Tuning a nanobody against an Enterococcus DUF3168 domain-containing protein

The starting design is a nanobody that lies across several strands and the neighbouring loops of its target, a DUF3168 domain-containing protein from Enterococcus. All structures and binding effects here are computed rather than measured, reflecting how a prediction model judges the interface.

Target sequence: MPQINGAFSYELLADELIAIVKKSTGLQLIESSTAGPQPDKPFFSYEVISPYIPVTIDVTDNEVFELVVSIKCHTDSSIQALNLSEQLRKYLNSFSVKVGLQNSRITLVKTTQSKKRDNFISIDYERLAGFDARFRVQDSYVDNAVIIENIELREENK

Starting nanobody: QLQLVESGGGLVQPGGSLRLSCAASGFTFGYYTMAWVRQPHGKGLEYIATISVNGRATWYSDSVKGRFTISRDNAKNTLYLQMNSLKPEDTAMYYCAKTEYFDYDLENIDYKGQGTQVTVSS

Folding the sequences together gives this model.
């Protein structure tokens, strides 16, 4: 379900990343632990590897926190995986993507370098390369109408 | 107080096995990627294995791939390293490390324990 009220959800970030990967590479992005058949290679997968990194002491409705997502490309060739990973990493860092993410109150803080990540049992012909992306997000809704109403009430009581 | 306490090191013959444990406290263990790094005597730290928060993604350096297995038990706040087919070049101080990244860059380590010594000698 889409999030309309300004609150952050991990689904909101996933939907943004799916669109970004599709626009940059034409490829699918799946969650790493999704049950069911994987797409034909090449494709990308993601995992939220650090879901909550506090950046404020305030844990109320206006909380700002950071999180890290690991993104990797699955291919038959290590060079192809590195090239696709780097293509996506560059696009994710582009001005247009950063502006679009800000409309969802998501800030890209940094990405790590694209590196080989071949760590499976040997499934013949599967090669992985990827990077981590750190995002800052806001999990809050601010009702500006309440603030404006309080100011107007004070002026009427004059 | 954040603590990482490694154990299970010792002296073992080449070809032998050891299992390292790391008890974590003072933070929400299940929120963080964890890693093992090692330091051979007189050398710098070497990143050897990484495991994601749910244990489904792992990475191993080429020097240990196929011989070492990283695992975690989030219910017990414990990280493990199973080391098989040990070689003299595996002799090092082994450290449990907390990180926010899956990336295997030493600069991304938040906190490292005091370590446990592993010595592989005939």
């Amino acid at each position: 379900m889409p999030q309309i009220n300004g609150a952050f959800s991990y689904e909101l970030l996933a939907d943004e990343l799916i669109a970004i990967v599709k626009k940059s590479t034409g490829l699918q992005l799946i969650e790493s632990s999704t049950a069911g058949p994987q797409p034909d290679k090449p494709f990308f997968s993601y995992e939220v590897i650090s879901p909550y990194i506090p950046v404020t002491i305030d844990v109320t409705d206006n909380e700002v926190f950071e999180l890290v997502v690991s993104i990797k490309c699955h291919t038959d060739s290590s060079i192809q995986a590195l090239n696709l990973s780097e293509q996506l990493r560059k696009y994710l860092n582009s001005f247009s993507v950063k502006v679009g993410l800000q409309n969802s109150r998501i800030t890209l803080v940094k990405t790590t370098q694209s590196k080989k990540r071949d760590n499976f049992i040997s499934i013949d012909y599967e090669r992985l390369a990827g990077f981590d992306a750190r995002f800052r997000v806001q999990d809050s809704y601010v009702d500006n109408a309440v603030i404006i109403e309080n100011i107007e009430l004070r002026e009427e009581n004059k | 107080q954040l603590q990482l306490v490694e154990s299970g090191g010792g002296l073992v013959q080449p070809g032998g096995s050891l299992r390292l444990s790391c008890a974590a406290s003072g933070f929400t263990f299940g929120y963080y990627t964890m890693a093992w790094v090692r330091q051979p005597h007189g050398k710098g730290l070497e990143y050897i294995a990484t495991i994601s928060v749910n244990g489904r993604a792992t990475w191993y350096s080429d020097s240990v791939k196929g011989r070492f297995t990283i695992s975690r038990d989030n219910a017990k706040n414990t990280l493990y390293l199973q080391m098989n087919s040990l070689k003299p070049e595996d002799t090092a101080m082994y450290y449990c490390a907390k990180t926010e990244y899956f990336d295997y860059d030493l600069e991304n380590i938040d906190y490292k324990g005091q370590g446990t010594q592993v010595t592989v000698s005939s």

Numbering is sequential along each chain, with no antibody scheme. In the binder's first two binding loops, CDR1 and CDR2, Tyr31 rests on target Tyr52, while Thr33, Ser52 and Val53 gather around target Ile49. In CDR3, binder Tyr101 lies against target Val68, Lys110, Thr112, Asp132 and Arg134. Binder Phe102 reaches target Ile49, and binder Asp103 and Tyr104 meet the target loop carrying Lys115.

Q: What does D103F, in CDR3, do to the starting design?

A: Predicted binding is weaker. Binder Asp103 forms a salt bridge with target Lys115. Phenylalanine gives that up and lies against target Lys72, Arg117 and Gly130 through Asp132. Binder Asp105 takes over the bridge, but binder Glu100 and Tyr104 lose contacts, suggesting that the ring unsettles the loop.

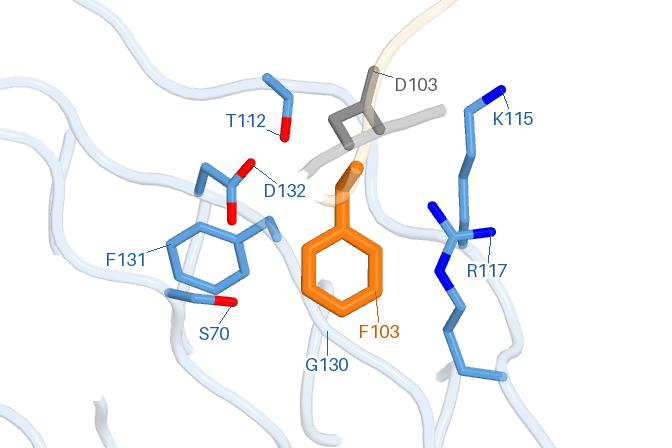
D103F is shown with the old side chain in gray, the new one in orange, and target residues including Lys115, Arg117 and Asp132 in blue. The close-ups each come from a single predicted structure, whose polar contacts are dashed; only those that persist from model to model count as bonds in the text.

Q: How does S52R, in CDR2, fare?

A: This mutant is expected to be a far weaker binder. Binder Ser52 hydrogen-bonds to target Glu47 and sits against target Ile49. With arginine, the nanobody cannot be placed reliably. Although the charge complements the glutamate, the side chain is probably too long.

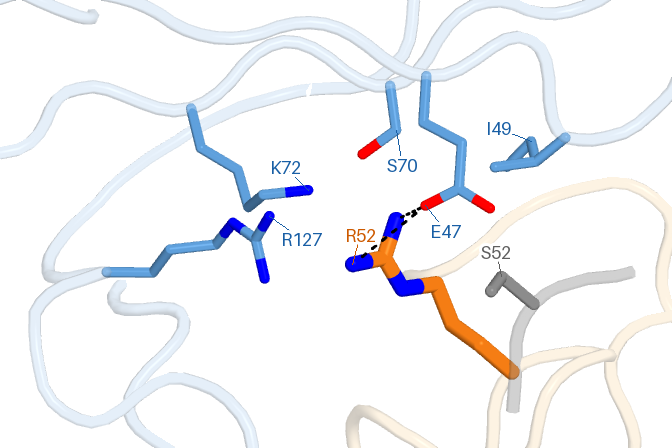
S52R is shown with target Glu47, Ile49, Ser70 and Lys72.

Q: What about N54R, further along that loop?

A: Predicted binding is much weaker. Binder Asn54 only grazes target Glu47, and arginine finds no lasting partner. Binder Asp103 also loses its packing against target Lys115, but these small changes do not explain so large a drop.

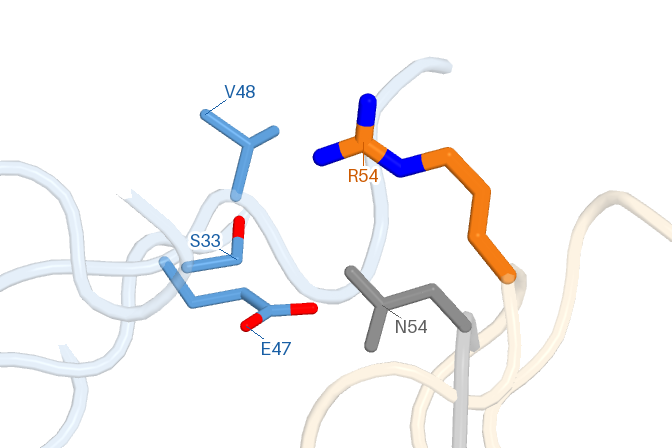
N54R appears beside target Ser33, Glu47 and Val48.

Q: What follows from F102H, in CDR3?

A: A far weaker binder is expected. Binder Phe102 leans on target Ile49 while its backbone hydrogen-bonds to target Asp132. Histidine leaves the binding arrangement uncertain, plausibly because a polar ring is a poor partner for a hydrophobic isoleucine.

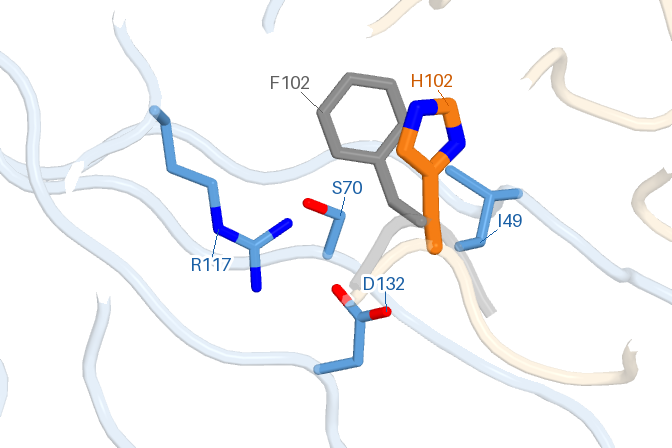
F102H is drawn with target Ile49, Ser70, Arg117 and Asp132.

Q: What happens when Y31L+A57E changes CDR1 and CDR2 together?

A: Predicted binding is stronger, and this becomes the best design so far. Binder Tyr31 rests on target Tyr52, whereas leucine only brushes that stretch. Binder Ala57 hardly reaches the target, but glutamate hydrogen-bonds to target Ser32 and forms a salt bridge with target Lys72. These bonds may outweigh the like charge of nearby target Glu47, though neither edit can be credited alone.

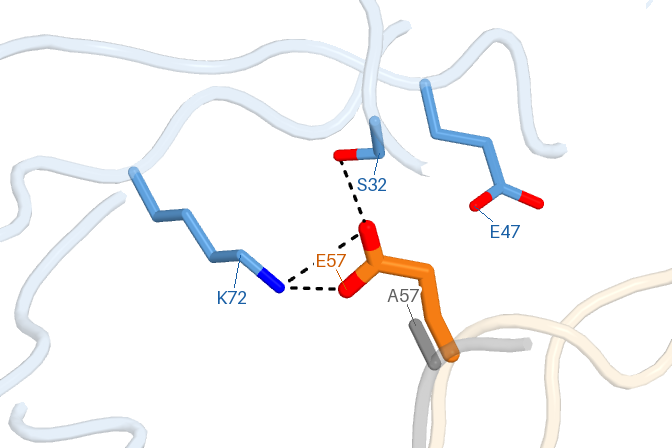
A57E is shown with target Ser32, Glu47 and Lys72.

Q: With Y31L+A57E carried forward, what does D105G do?

A: The mutant is expected to bind much more weakly. Binder Asp105, in CDR3, only skims target Lys115, and glycine makes no stable contact. The contacts say little here; glycine may make the loop too flexible, or the negative charge may help from a distance.

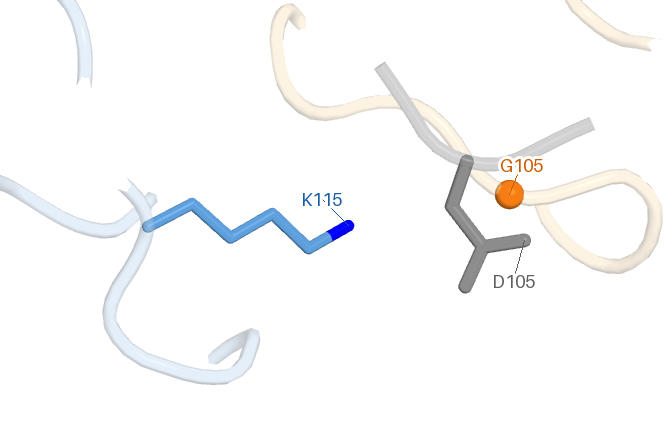
D105G appears beside target Lys115.

Q: How does the CDR3 pair F102Y+D103S fare?

A: Predicted binding is far weaker, and no dependable complex emerges. Tyrosine adds a hydroxyl where binder Phe102 meets target Ile49 and Arg117, while serine removes the charge that pairs binder Asp103 with target Lys115. Either edit, or both, could be responsible.

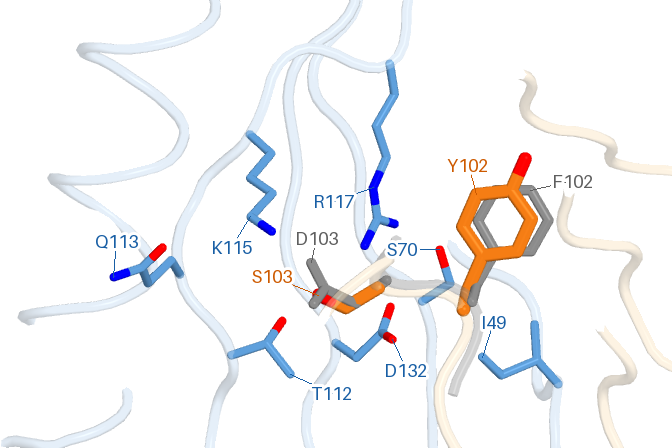
F102Y+D103S is drawn with target Ile49, Lys115, Arg117 and Asp132.

Q: What is the effect of D103E?

A: A weaker binder is expected. Like aspartate, glutamate touches target Thr112, forms the salt bridge with target Lys115 and bonds through its backbone to target Asp132. Binder Tyr104 gains a backbone hydrogen bond to that lysine, but binder Phe102 comes off target Ile49. The extra length seems to shift the loop at its neighbour's expense.

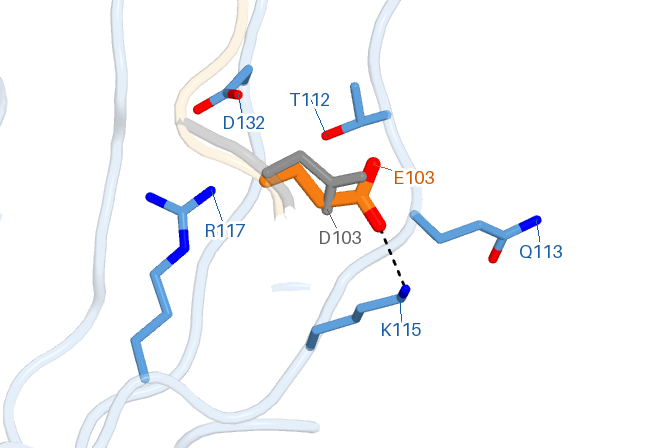
D103E is shown with target Thr112, Lys115 and Asp132.

Q: What does V53L+E57R do in CDR2?

A: It makes predicted binding much weaker, leaving the nanobody's placement in doubt. Leucine adds bulk where binder Val53 fits against target Ile49. Arginine puts a positive charge where binder Glu57 pairs with target Lys72. Crowding and repulsion are both plausible, and this mutant cannot separate them.

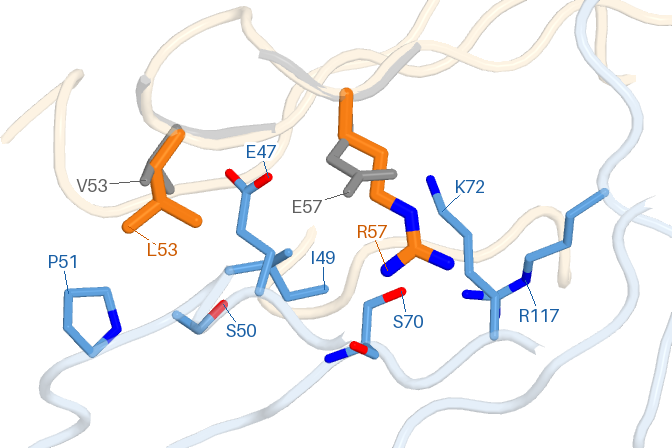
V53L+E57R is laid onto the earlier design's pose, with target Glu47, Ile49, Lys72 and Arg117.

Q: How does F102I compare with the best design so far?

A: It is expected to be a stronger binder, and the edit is kept. Isoleucine retains the contact with target Ile49 and the backbone bond to target Asp132, while letting go of target Arg117. Binder Leu31 settles on target Tyr52, binder Thr33 hydrogen-bonds to target Ser50, and binder Val53 bonds backbone to backbone with target Ile49. Binder Glu57 moves away from the like charge of target Glu47 but loses its bond to target Ser32, and binder Asp103 loses some packing. The smaller hydrophobic side chain may let the other loops seat more closely.

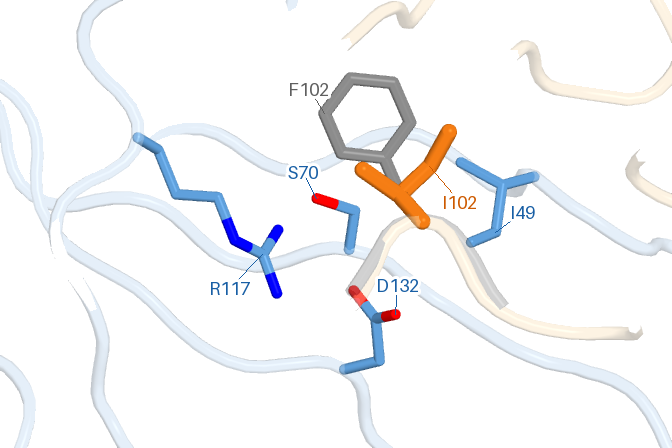
F102I appears with target Ile49, Ser70, Arg117 and Asp132.

Q: With F102I in place, what comes of Y104N?

A: Predicted binding is far weaker. Binder Tyr104, in CDR3, lies along target Lys115 and hydrogen-bonds to the backbone of target Lys116. Asparagine is probably too short to do both jobs, and the mutant has no well-defined position on the target.

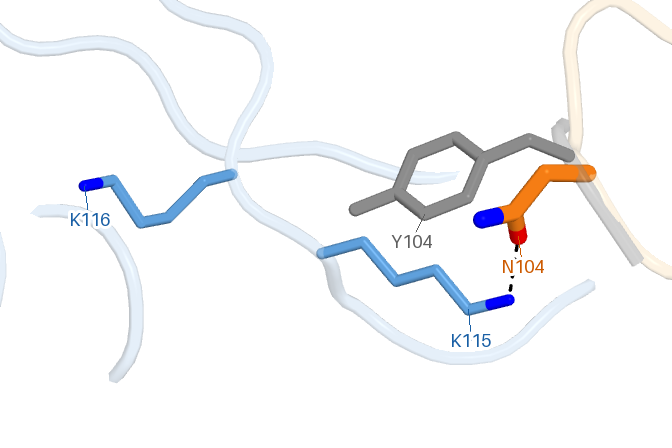
Y104N is drawn beside target Lys115 and Lys116.

Q: And T33S, in CDR1?

A: This mutant is expected to be a much weaker binder. Binder Thr33 hydrogen-bonds to target Ser50. Serine keeps the hydroxyl, yet the complex becomes uncertain. The contacts do not explain this, though threonine's methyl group may orient the hydroxyl or support the loop.

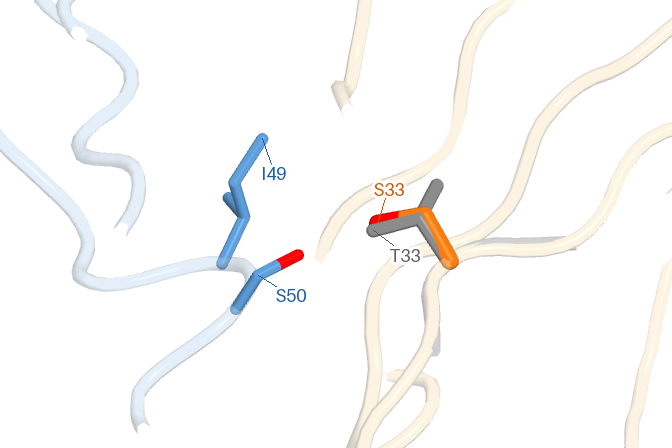
T33S is overlaid on the earlier design's pose, with target Ile49 and Ser50.

Q: What does E57F do?

A: Predicted binding becomes far weaker, with no reliable fit to the target. By now binder Glu57 touches target Ile49, hydrogen-bonds to target Ser70 and forms a salt bridge with target Lys72. Phenylalanine can supply neither polar bond, and its bulk may suit this spot poorly.

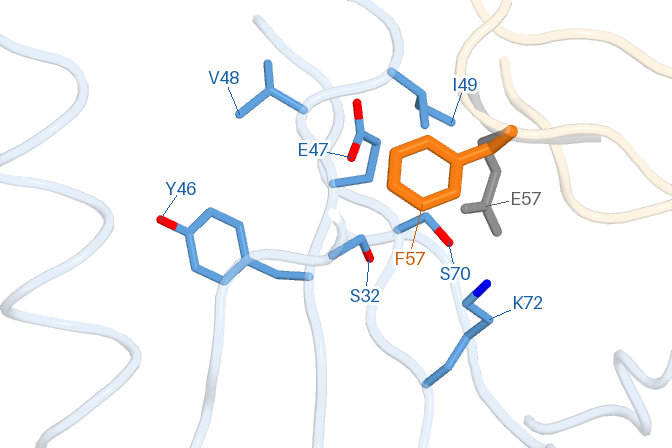
E57F is laid onto the earlier design's pose, with target Glu47, Ile49, Ser70 and Lys72.

Q: How does E100Q, early in CDR3, fare?

A: A stronger binder is expected, so this becomes the best design so far. Binder Glu100 has a salt bridge with target Arg134, a backbone bond to target Ser50 and contact with target Ile53. Glutamine trades these for a hydrogen bond to the same arginine. Elsewhere, binder Asp62 gains a salt bridge with target Lys116, and binder Val53 and Asp103 settle against target Ser50 and Lys115 respectively, while binder Asn108 loses its bond to target Lys110. The benefit may come from this wider adjustment.

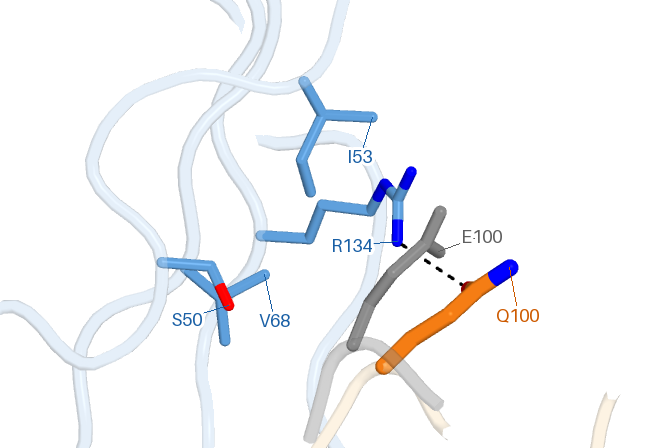
E100Q is shown with target Ser50, Ile53, Val68 and Arg134.

Q: With E100Q carried forward, what does D105Y do?

A: Predicted binding is much weaker. Binder Asp105 makes only glancing contact with target Lys115, yet tyrosine leaves the nanobody without a convincing placement. Since glycine also fares poorly, the aspartate may contribute through charge or loop shape in ways the contacts do not show.

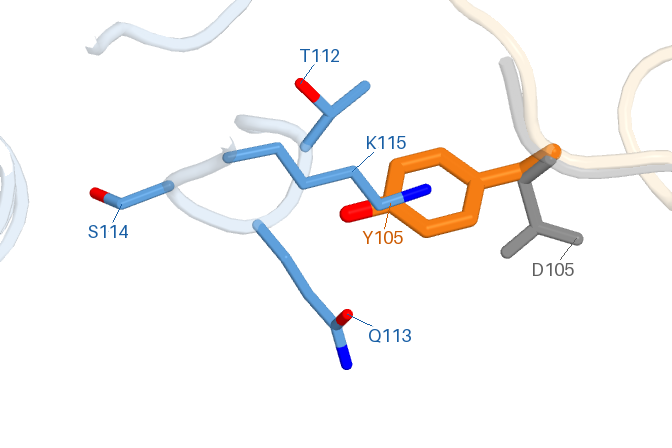
D105Y is overlaid on the earlier design's pose, with target Thr112, Gln113, Ser114 and Lys115.

The best design overall carries Y31L+A57E+E100Q+F102I, and its predicted binding is far stronger than that of the start, with a confidently modelled interface.

Final nanobody: QLQLVESGGGLVQPGGSLRLSCAASGFTFGLYTMAWVRQPHGKGLEYIATISVNGRETWYSDSVKGRFTISRDNAKNTLYLQMNSLKPEDTAMYYCAKTQYIDYDLENIDYKGQGTQVTVSS

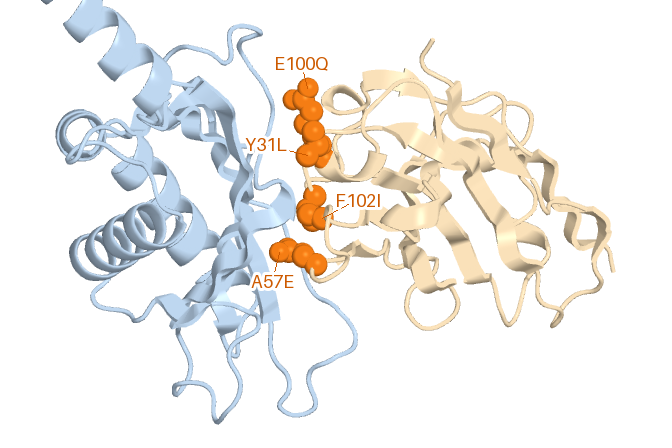
The final complex is shown with the target in pale blue, the binder in pale orange and the side chains that differ from the start as orange spheres.

Against this target, the predictions favor compact side chains around target Ile49: serine at binder position 52, valine at 53 and isoleucine at 102, with binder Thr33 bonding to target Ser50 next door. They favor acidic groups facing the target's positive charges, with binder Glu57 at target Lys72 and Arg117, and the short binder Asp103 at target Lys115. Target Arg134 is an exception, where neutral Gln100 on the binder is preferred to glutamate. Binder Tyr101 stays spread across the strands, though no edit tests it, binder Tyr104 supplies a ring and a hydrogen bond to the target's lysine loop, and binder Leu31 covers target Tyr52.

On the binder, the predictions argue against arginine at 52 or 54, histidine at 102, larger side chains at 103, phenylalanine at 57, and arginine at 57 combined with leucine at 53. They also favor leaving binder Thr33, Tyr104 and Asp105 alone, even where an edit looks conservative or the residue hardly meets the target.